Designing a minibinder against a TlpA family protein disulfide reductase

This site on a TlpA family protein disulfide reductase from Limnohabitans poses a problem of mixed chemistry: a binder must cover proline, leucine and threonine side chains while accommodating the acidic residues and loop backbone beside them. The starting design is a 63-residue minibinder that meets this surface with two helices. All structures and changes in binding described here come from computation, not experiment.

Target sequence: MLLSCLPLAAHAQFQKTPWPSAQASPVIDLMDLQGQRWTNERLKGRTVVLNFWATWCAPCKEEMPSLQTLHELGGGEPVVMGVNVRETASHVKRYVQATGIGFPVALDPQGDLARRWGVSVYPTTFLIGPDGRVRWRIQGEVDWTGAEADRWLNSLSSARP

Starting binder sequence: QLRRLLRRYYRLVLRIARFFRRTMKFMREEGASEEERRAFERQMRRIFAEMRRRYKRERRRAQ

Here is the predicted structure of the unmutated complex.
């Protein structure tokens, strides 16, 4: 039977690994496209989903609906933030306006932030706990409205008994 | 109580639907392949199904 051809691609779309224990969590200090500054102090007490993406990245675009939905459902918990890598401000602003992405987007036009965070594939998403410590790196596409993502985010939120 | 829950659900669905419509329009304008567009549409369907499941769970808890 031809049972092995289809499901593996759908389920093997991401790799979830812990942030290296010997490595300090990078500092969050980001300016979004609306001019709002996002710092560790501002984010304290909230779980953060920090997503590195680009407009040419097909798997980034495939997960974007679920990421946008997570933002709409969450009421600020988790905080969803996008970092666009190596694209111009005008291109990214046009894309965000055209699609209606509602979560904060910061720019990384030189790739310096992606390098500091160890991003080598797209999308890469970091799950950051309420204490500001990076807990997980997720490389690849995720359904952010699915049961798996719910479990990850619930396990990080100290606001949830 | 039920009316407020249903209204909240519809507002969320409409906001997500707007995002989907605008993104599909952008994908067409940028020359996205038929495969990419179909994958996005499947994702859209999955998201709406999950929203419906969330609504049904909340409705049961409100009884």
């Amino acid at each position: 039977m031809l049972l092995s051809c289809l499901p593996l691609a759908a389920h093997a779309q991401f790799q979830k690994t812990p942030w290296p224990s010997a490595q300090a969590s990078p500092v969050i200090d980001l300016m979004d496209l609306q001019g709002q500054r996002w710092t560790n102090e501002r984010l304290k007490g909230r779980t953060v989903v920090l997503n590195f993406w680009a407009t040419w990245c097909a798997p980034c675009k495939e997960e974007m609906p679920s990421l946008q939905t997570l933002h709409e459902l969450g009421g600020g918990e988790p905080v969803v933030m996008g970092v666009n890598v190596r694209e111009t401000a005008s291109h990214v602003k046009r894309y965000v306006q055209a699609t209606g992405i509602g979560f904060p987007v910061a720019l990384d036009p030189q790739g310096d932030l992606a390098r500091r965070w160890g991003v080598s594939v797209y999308p890469t998403t970091f799950l950051i706990g309420p204490d500001g410590r990076v807990r997980w790196r997720i490389q690849g596409e995720v359904d952010w409205t699915g049961a798996e993502a719910d479990r990850w985010l619930n396990s990080l939120s100290s606001a949830r008994p | 109580q039920l009316r407020r829950l249903l209204r909240r659900y519809y507002r969320l669905v409409l906001r997500i639907a707007r995002f989907f419509r605008r993104t599909m329009k952008f994908m067409r304008e940028e020359g996205a392949s038929e495969e990419e567009r179909r994958a996005f549409e499947r994702q859209m369907r999955r998201i709406f199904a999950e929203m419906r499941r969330r609504y049904k769970r909340e409705r049961r808890r409100a009884q």

Phe26→Gly, in the binder's first helix, is predicted to be damaging. The phenylalanine rests against target Tyr95, Ala98 and Thr99, and without it the binder cannot be placed reliably. Lost packing and glycine's tendency to loosen a helix may both contribute.

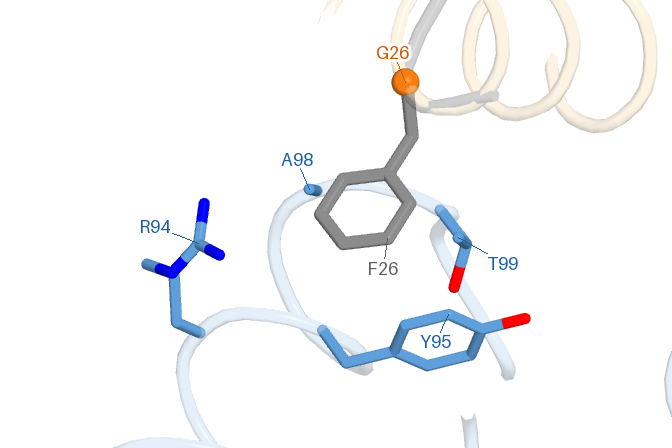
Phe26→Gly is overlaid on the earlier pose, with the old residue in gray, the new in orange and target Arg94, Tyr95, Ala98 and Thr99 in blue. The close-ups each come from a single predicted structure, whose polar contacts are dashed; the text goes by what most predictions agree on, which may be fewer bonds.

Glu50→Asn, in the second helix, ranks far higher and becomes the working design. The glutamate only grazes target Thr145, whereas asparagine packs against it and hydrogen bonds to its side chain and backbone. A neutral amide probably suits this loop better than a negative charge near target Asp143. Elsewhere, binder Arg57 gains a salt bridge to target Asp150, and binder Gln43 loses a hydrogen bond.

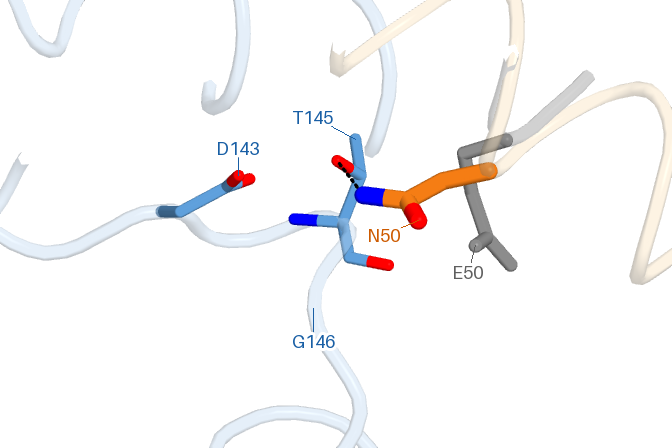
Glu50→Asn is shown with target Asp143, Thr145 and Gly146.

Phe19→Trp ranks lower. This first-helix phenylalanine sits among target Pro65, Gln68, Thr99, Gly100 and Ile101. Tryptophan adds hydrogen bonds to the target backbone at Thr99 and Gly100, but gives up Ile101 while neighboring contacts rearrange, suggesting that the larger ring fits less well.

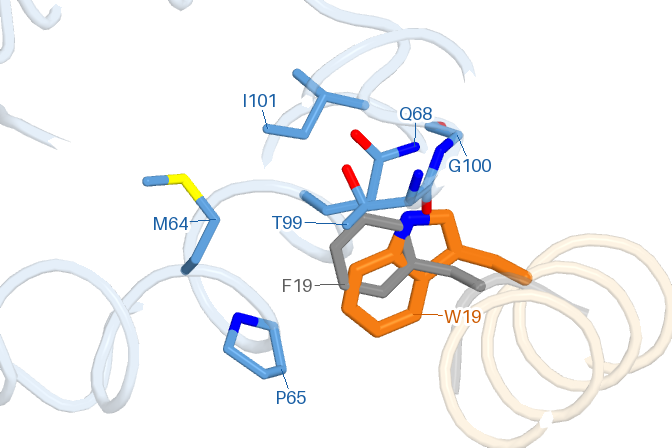
Phe19→Trp is shown with target Pro65, Gln68, Thr99, Gly100 and Ile101.

Met51→Leu, in the second helix, is predicted to be advantageous and is carried forward. In the working design the methionine contacts target Thr69, while leucine reaches both Thr69 and Leu73. Its branched shape seems to fill this nonpolar patch better.

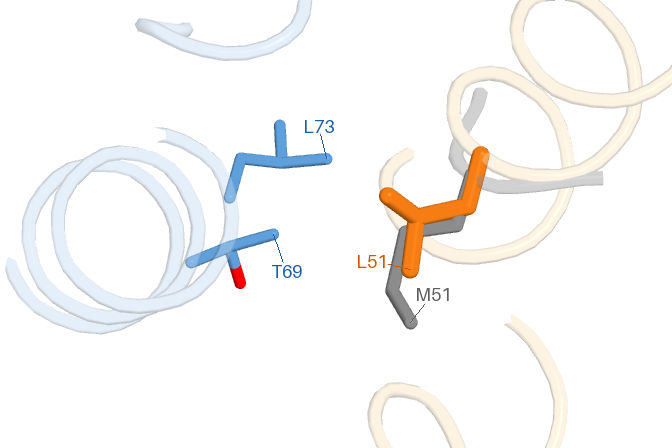
Met51→Leu appears beside target Thr69 and Leu73.

With Arg22→Ile, in the first helix, the design ranks far lower. Arginine hydrogen bonds to the backbone of target Gln97 and touches Thr99. Isoleucine lies against target Ala98 and Thr99 but cannot supply that bond. Several other contacts change too, so the arginine may help to position the helix.

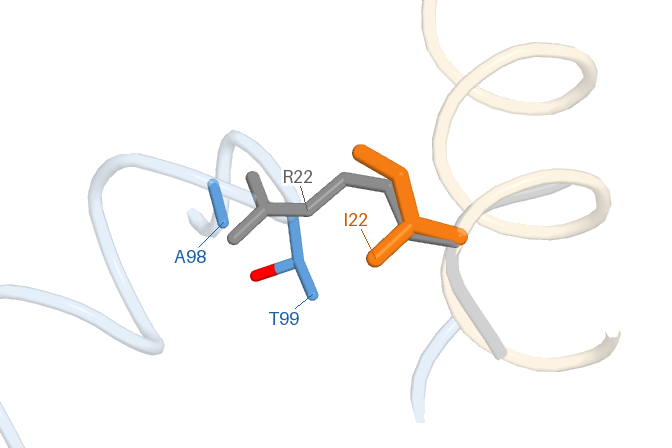
Arg22→Ile is shown near target Ala98 and Thr99, with the old binder overlaid on the new pose.

Ile16→Leu, also in the first helix, ranks lower. Isoleucine touches target Thr69 and Glu72, but leucine keeps only Thr69, and binder Arg57 loses its salt bridge. The two side chains are equal in size, which points to the position of the branch as the cause.

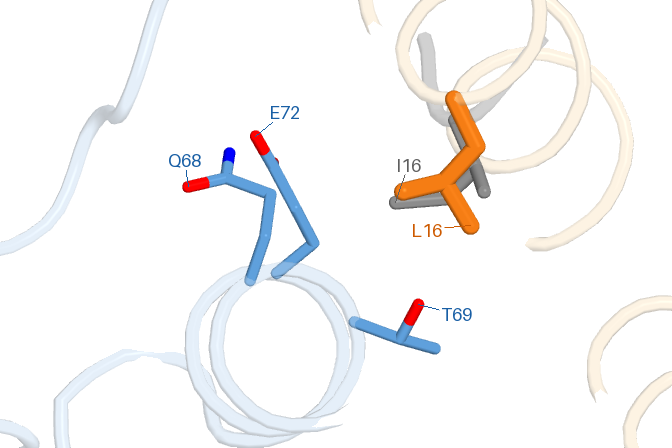
Ile16→Leu is shown with target Gln68, Thr69 and Glu72.

Ile16→Tyr + Phe19→His is predicted to be severely damaging. The original pair covers the target from Pro65 to Glu72 and reaches the Gly100 loop, whereas the variant has no dependable bound arrangement. Crowding by tyrosine and poorer packing by histidine are both plausible, but cannot be separated here.

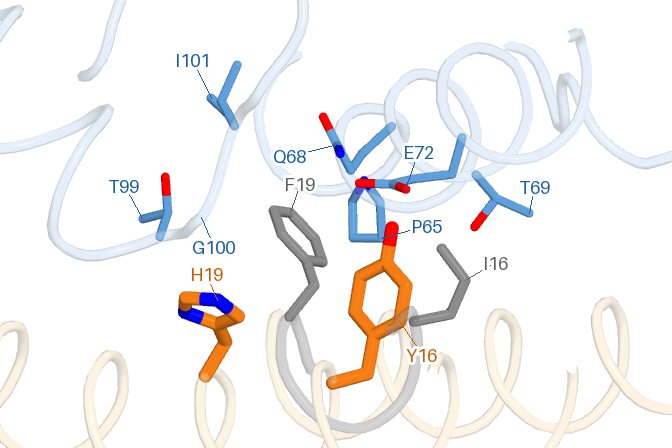
Ile16→Tyr + Phe19→His is shown with target Pro65, Gln68, Thr69, Glu72 and Thr99 to Ile101.

Leu12→Lys + Phe19→His ranks far lower. In the first helix, lysine retains the leucine's contact with target Leu73 but not with Glu72. Histidine keeps target Gln68 and Thr99 and hydrogen bonds to the latter's backbone, yet loses Pro65, Gly100 and Ile101. Both substitutions reduce packing, and either could be responsible.

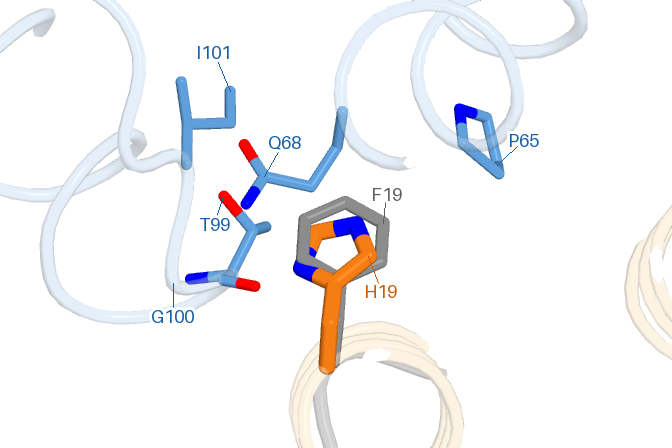
Phe19→His appears among target Pro65, Gln68, Thr99, Gly100 and Ile101.

Phe19→Gln is predicted to be damaging. Of the ring's partners on the target, only Gln68 stays in contact. A flexible polar side chain apparently cannot replace the broad nonpolar face that spans the target's helix and loop.

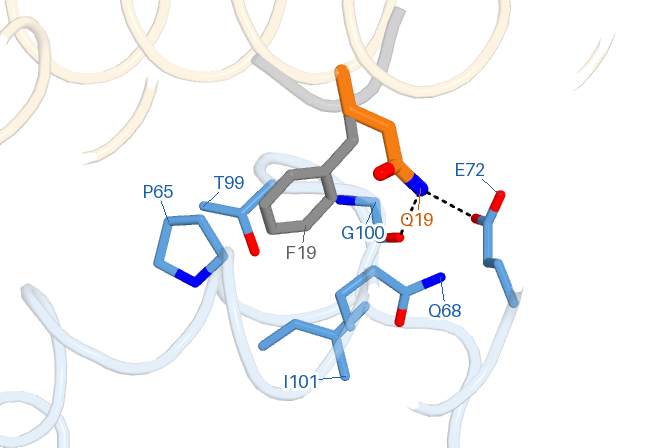
Phe19→Gln is shown with target Pro65, Gln68, Glu72 and Thr99 to Ile101.

Tyr9→Phe is predicted to be tolerated, ranking about level, and is not adopted. This first-helix tyrosine just brushes target Leu73, and phenylalanine makes no consistent contact, so the hydroxyl seems to matter little.

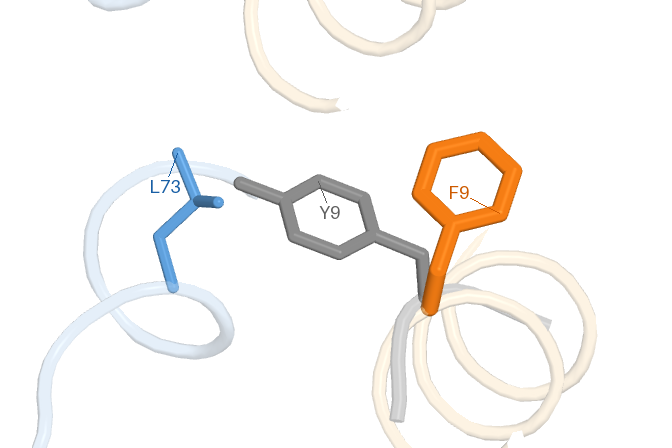
Tyr9→Phe appears beside target Leu73.

The Ile16→Asn variant ranks far lower. With isoleucine's packing against target Thr69 and Glu72 removed, the model finds no convincing placement for the binder. Asparagine is polar and a poorer helix former, and either property could explain the drop.

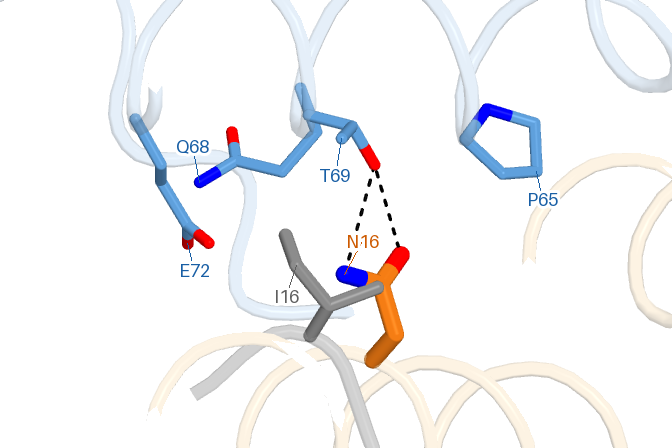
Ile16→Asn is shown with target Pro65, Gln68, Thr69 and Glu72.

Ala39→Asp, in the second helix, ranks lower. Alanine scarcely meets target Glu62, but aspartate brings a negative charge close to it. Repulsion is the likely cost, even at a position that offers little packing.

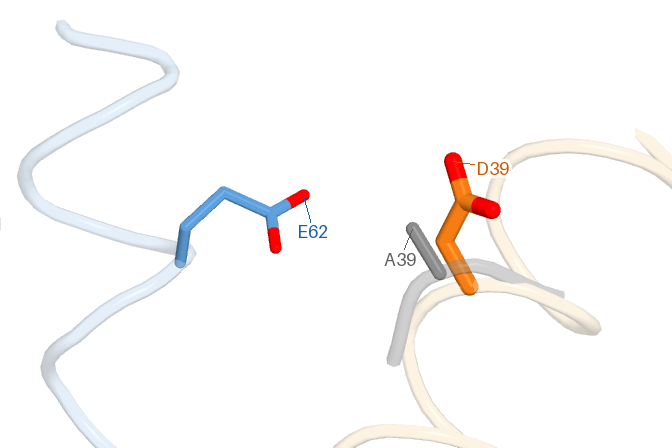
Ala39→Asp appears beside target Glu62.

Phe19→Arg + Phe26→Met is predicted to be very damaging. It removes both rings that flank target Thr99, one reaching toward Pro65 and the other toward Tyr95, and no trustworthy complex emerges. Lost aromatic packing is a reasonable explanation, though each substitution's share is unknown.

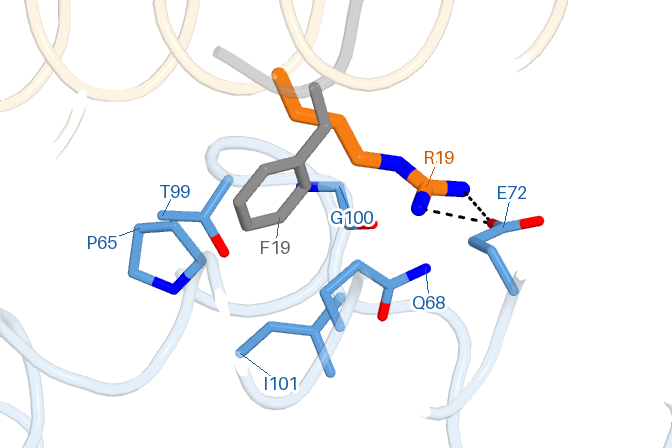
Phe19→Arg is shown with target Pro65, Gln68, Glu72 and Thr99 to Ile101.

Phe26→Asp + Ile47→Asn ranks far lower. Aspartate only skims target Tyr95, losing Ala98 and Thr99. In the second helix, isoleucine spans target Pro65, Ser66, Thr69 and Thr145, whereas asparagine keeps just Pro65. The binder shifts, and its Arg8 and Arg11 engage target Glu72 as its Arg15 and Ile16 lose packing there. The two nonpolar residues together probably help hold the helices in register.

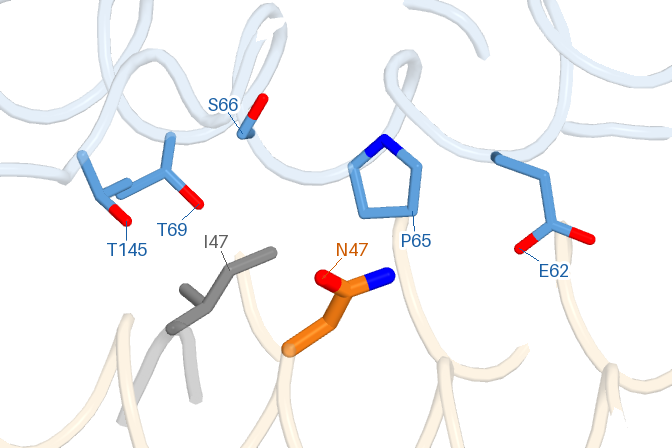
Ile47→Asn is shown with target Glu62, Pro65, Ser66, Thr69 and Thr145.

Ile47→Ser alone is predicted to be strongly damaging. Serine hardly reaches the target residues that isoleucine covers, and new contacts from binder Arg22, Ala39 and Gln43 do not compensate. This single substitution suggests that nonpolar bulk is needed between the target's Pro65 helix and Thr145 loop.

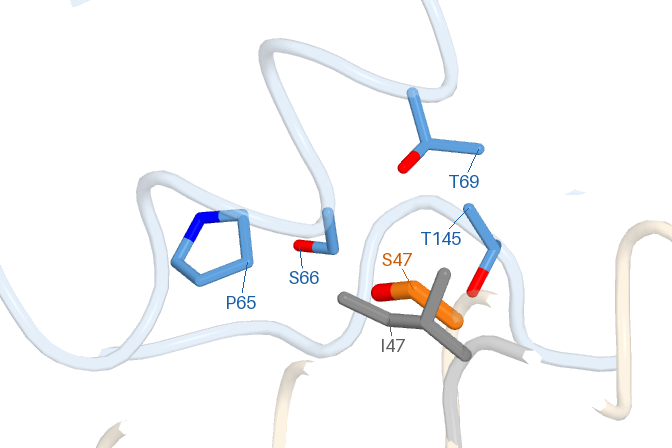
Ile47→Ser appears among target Pro65, Ser66, Thr69 and Thr145.

Phe20→Arg + Gln43→Lys ranks higher, and both substitutions enter the working design. The first-helix arginine has no lasting target contact, but binder Met44 now meets target Pro65, the phenylalanine's former partner. In the second helix, glutamine touches target Pro65 and hydrogen bonds to the Glu62 backbone, whereas lysine lies against Glu62 and forms a salt bridge with target Glu141. That charge pairing may explain the gain, although neither substitution is tested alone.

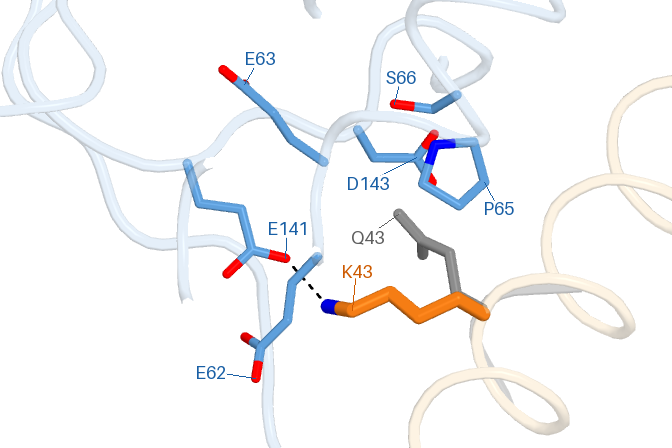
Gln43→Lys is shown with target Glu62, Pro65, Glu141 and Asp143.

Leu12→Met + Phe26→Tyr ranks lower. Methionine still contacts target Glu72 and Leu73, tyrosine still contacts target Tyr95, Ala98 and Thr99, and binder Ile16 additionally reaches target Gln68. The contacts do not explain the decline.

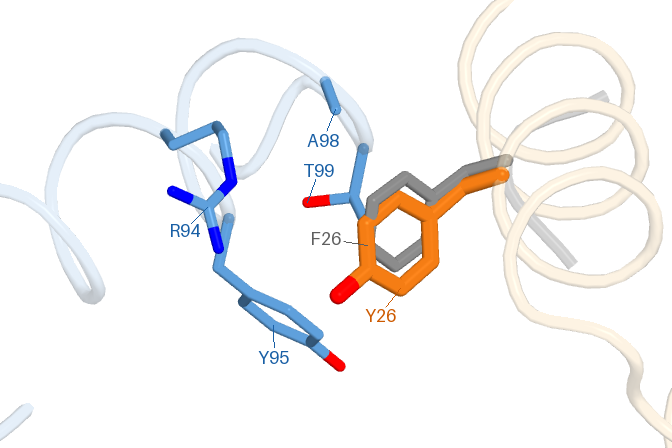
Phe26→Tyr is shown with target Arg94, Tyr95, Ala98 and Thr99.

Arg54→Val, in the second helix, is predicted to be damaging. Arginine lies against target Leu73 and forms a salt bridge with Asp150, and valine does neither, presumably because it is short and uncharged. A salt bridge between binder Glu30 and target Arg94 also disappears.

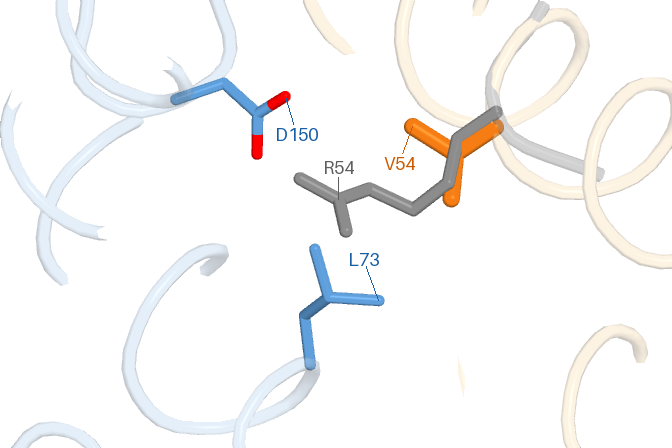
Arg54→Val appears beside target Leu73 and Asp150.

The best design overall carries Phe20→Arg + Gln43→Lys + Glu50→Asn + Met51→Leu. It ranks far higher than the starting design, and its interface is predicted with confidence.

Final binder sequence: QLRRLLRRYYRLVLRIARFRRRTMKFMREEGASEEERRAFERKMRRIFANLRRRYKRERRRAQ

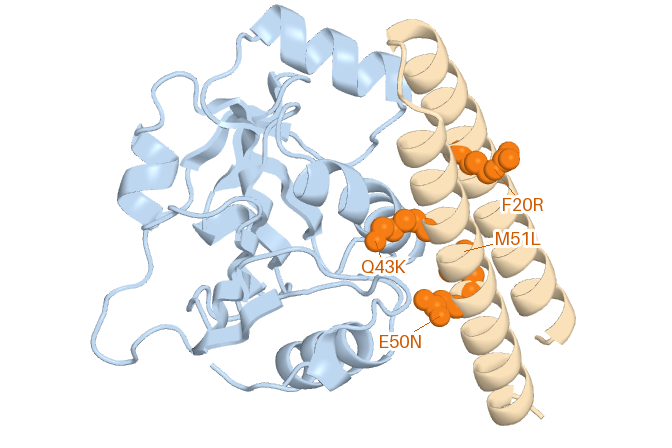
The final complex is shown with the target in pale blue, the binder in pale orange and the substituted side chains as orange spheres.

The predictions favor a closely fitted nonpolar center on the binder. Phe19 belongs between target Pro65 and the Gly100 loop, and binder Phe26 against target Tyr95, Ala98 and Thr99. Binder Ile16, Ile47 and Leu51 supply branched side chains around target Thr69. Shape appears to count as well as hydrophobicity, since leucine at binder position 16 and tryptophan at 19 both rank lower.

Around that center, the predictions favor polar side chains with specific partners: binder Asn50 for target Thr145 and Asp143, binder Arg22 for the backbone of target Gln97, and binder Arg54 for target Asp150. Binder Lys43, which pairs with target Glu141, is favored in combination with binder Arg20. The changes to avoid are small or polar replacements in the center, acidic side chains close to target Glu62 or Asp143, and short nonpolar residues in place of binder Arg22 or Arg54.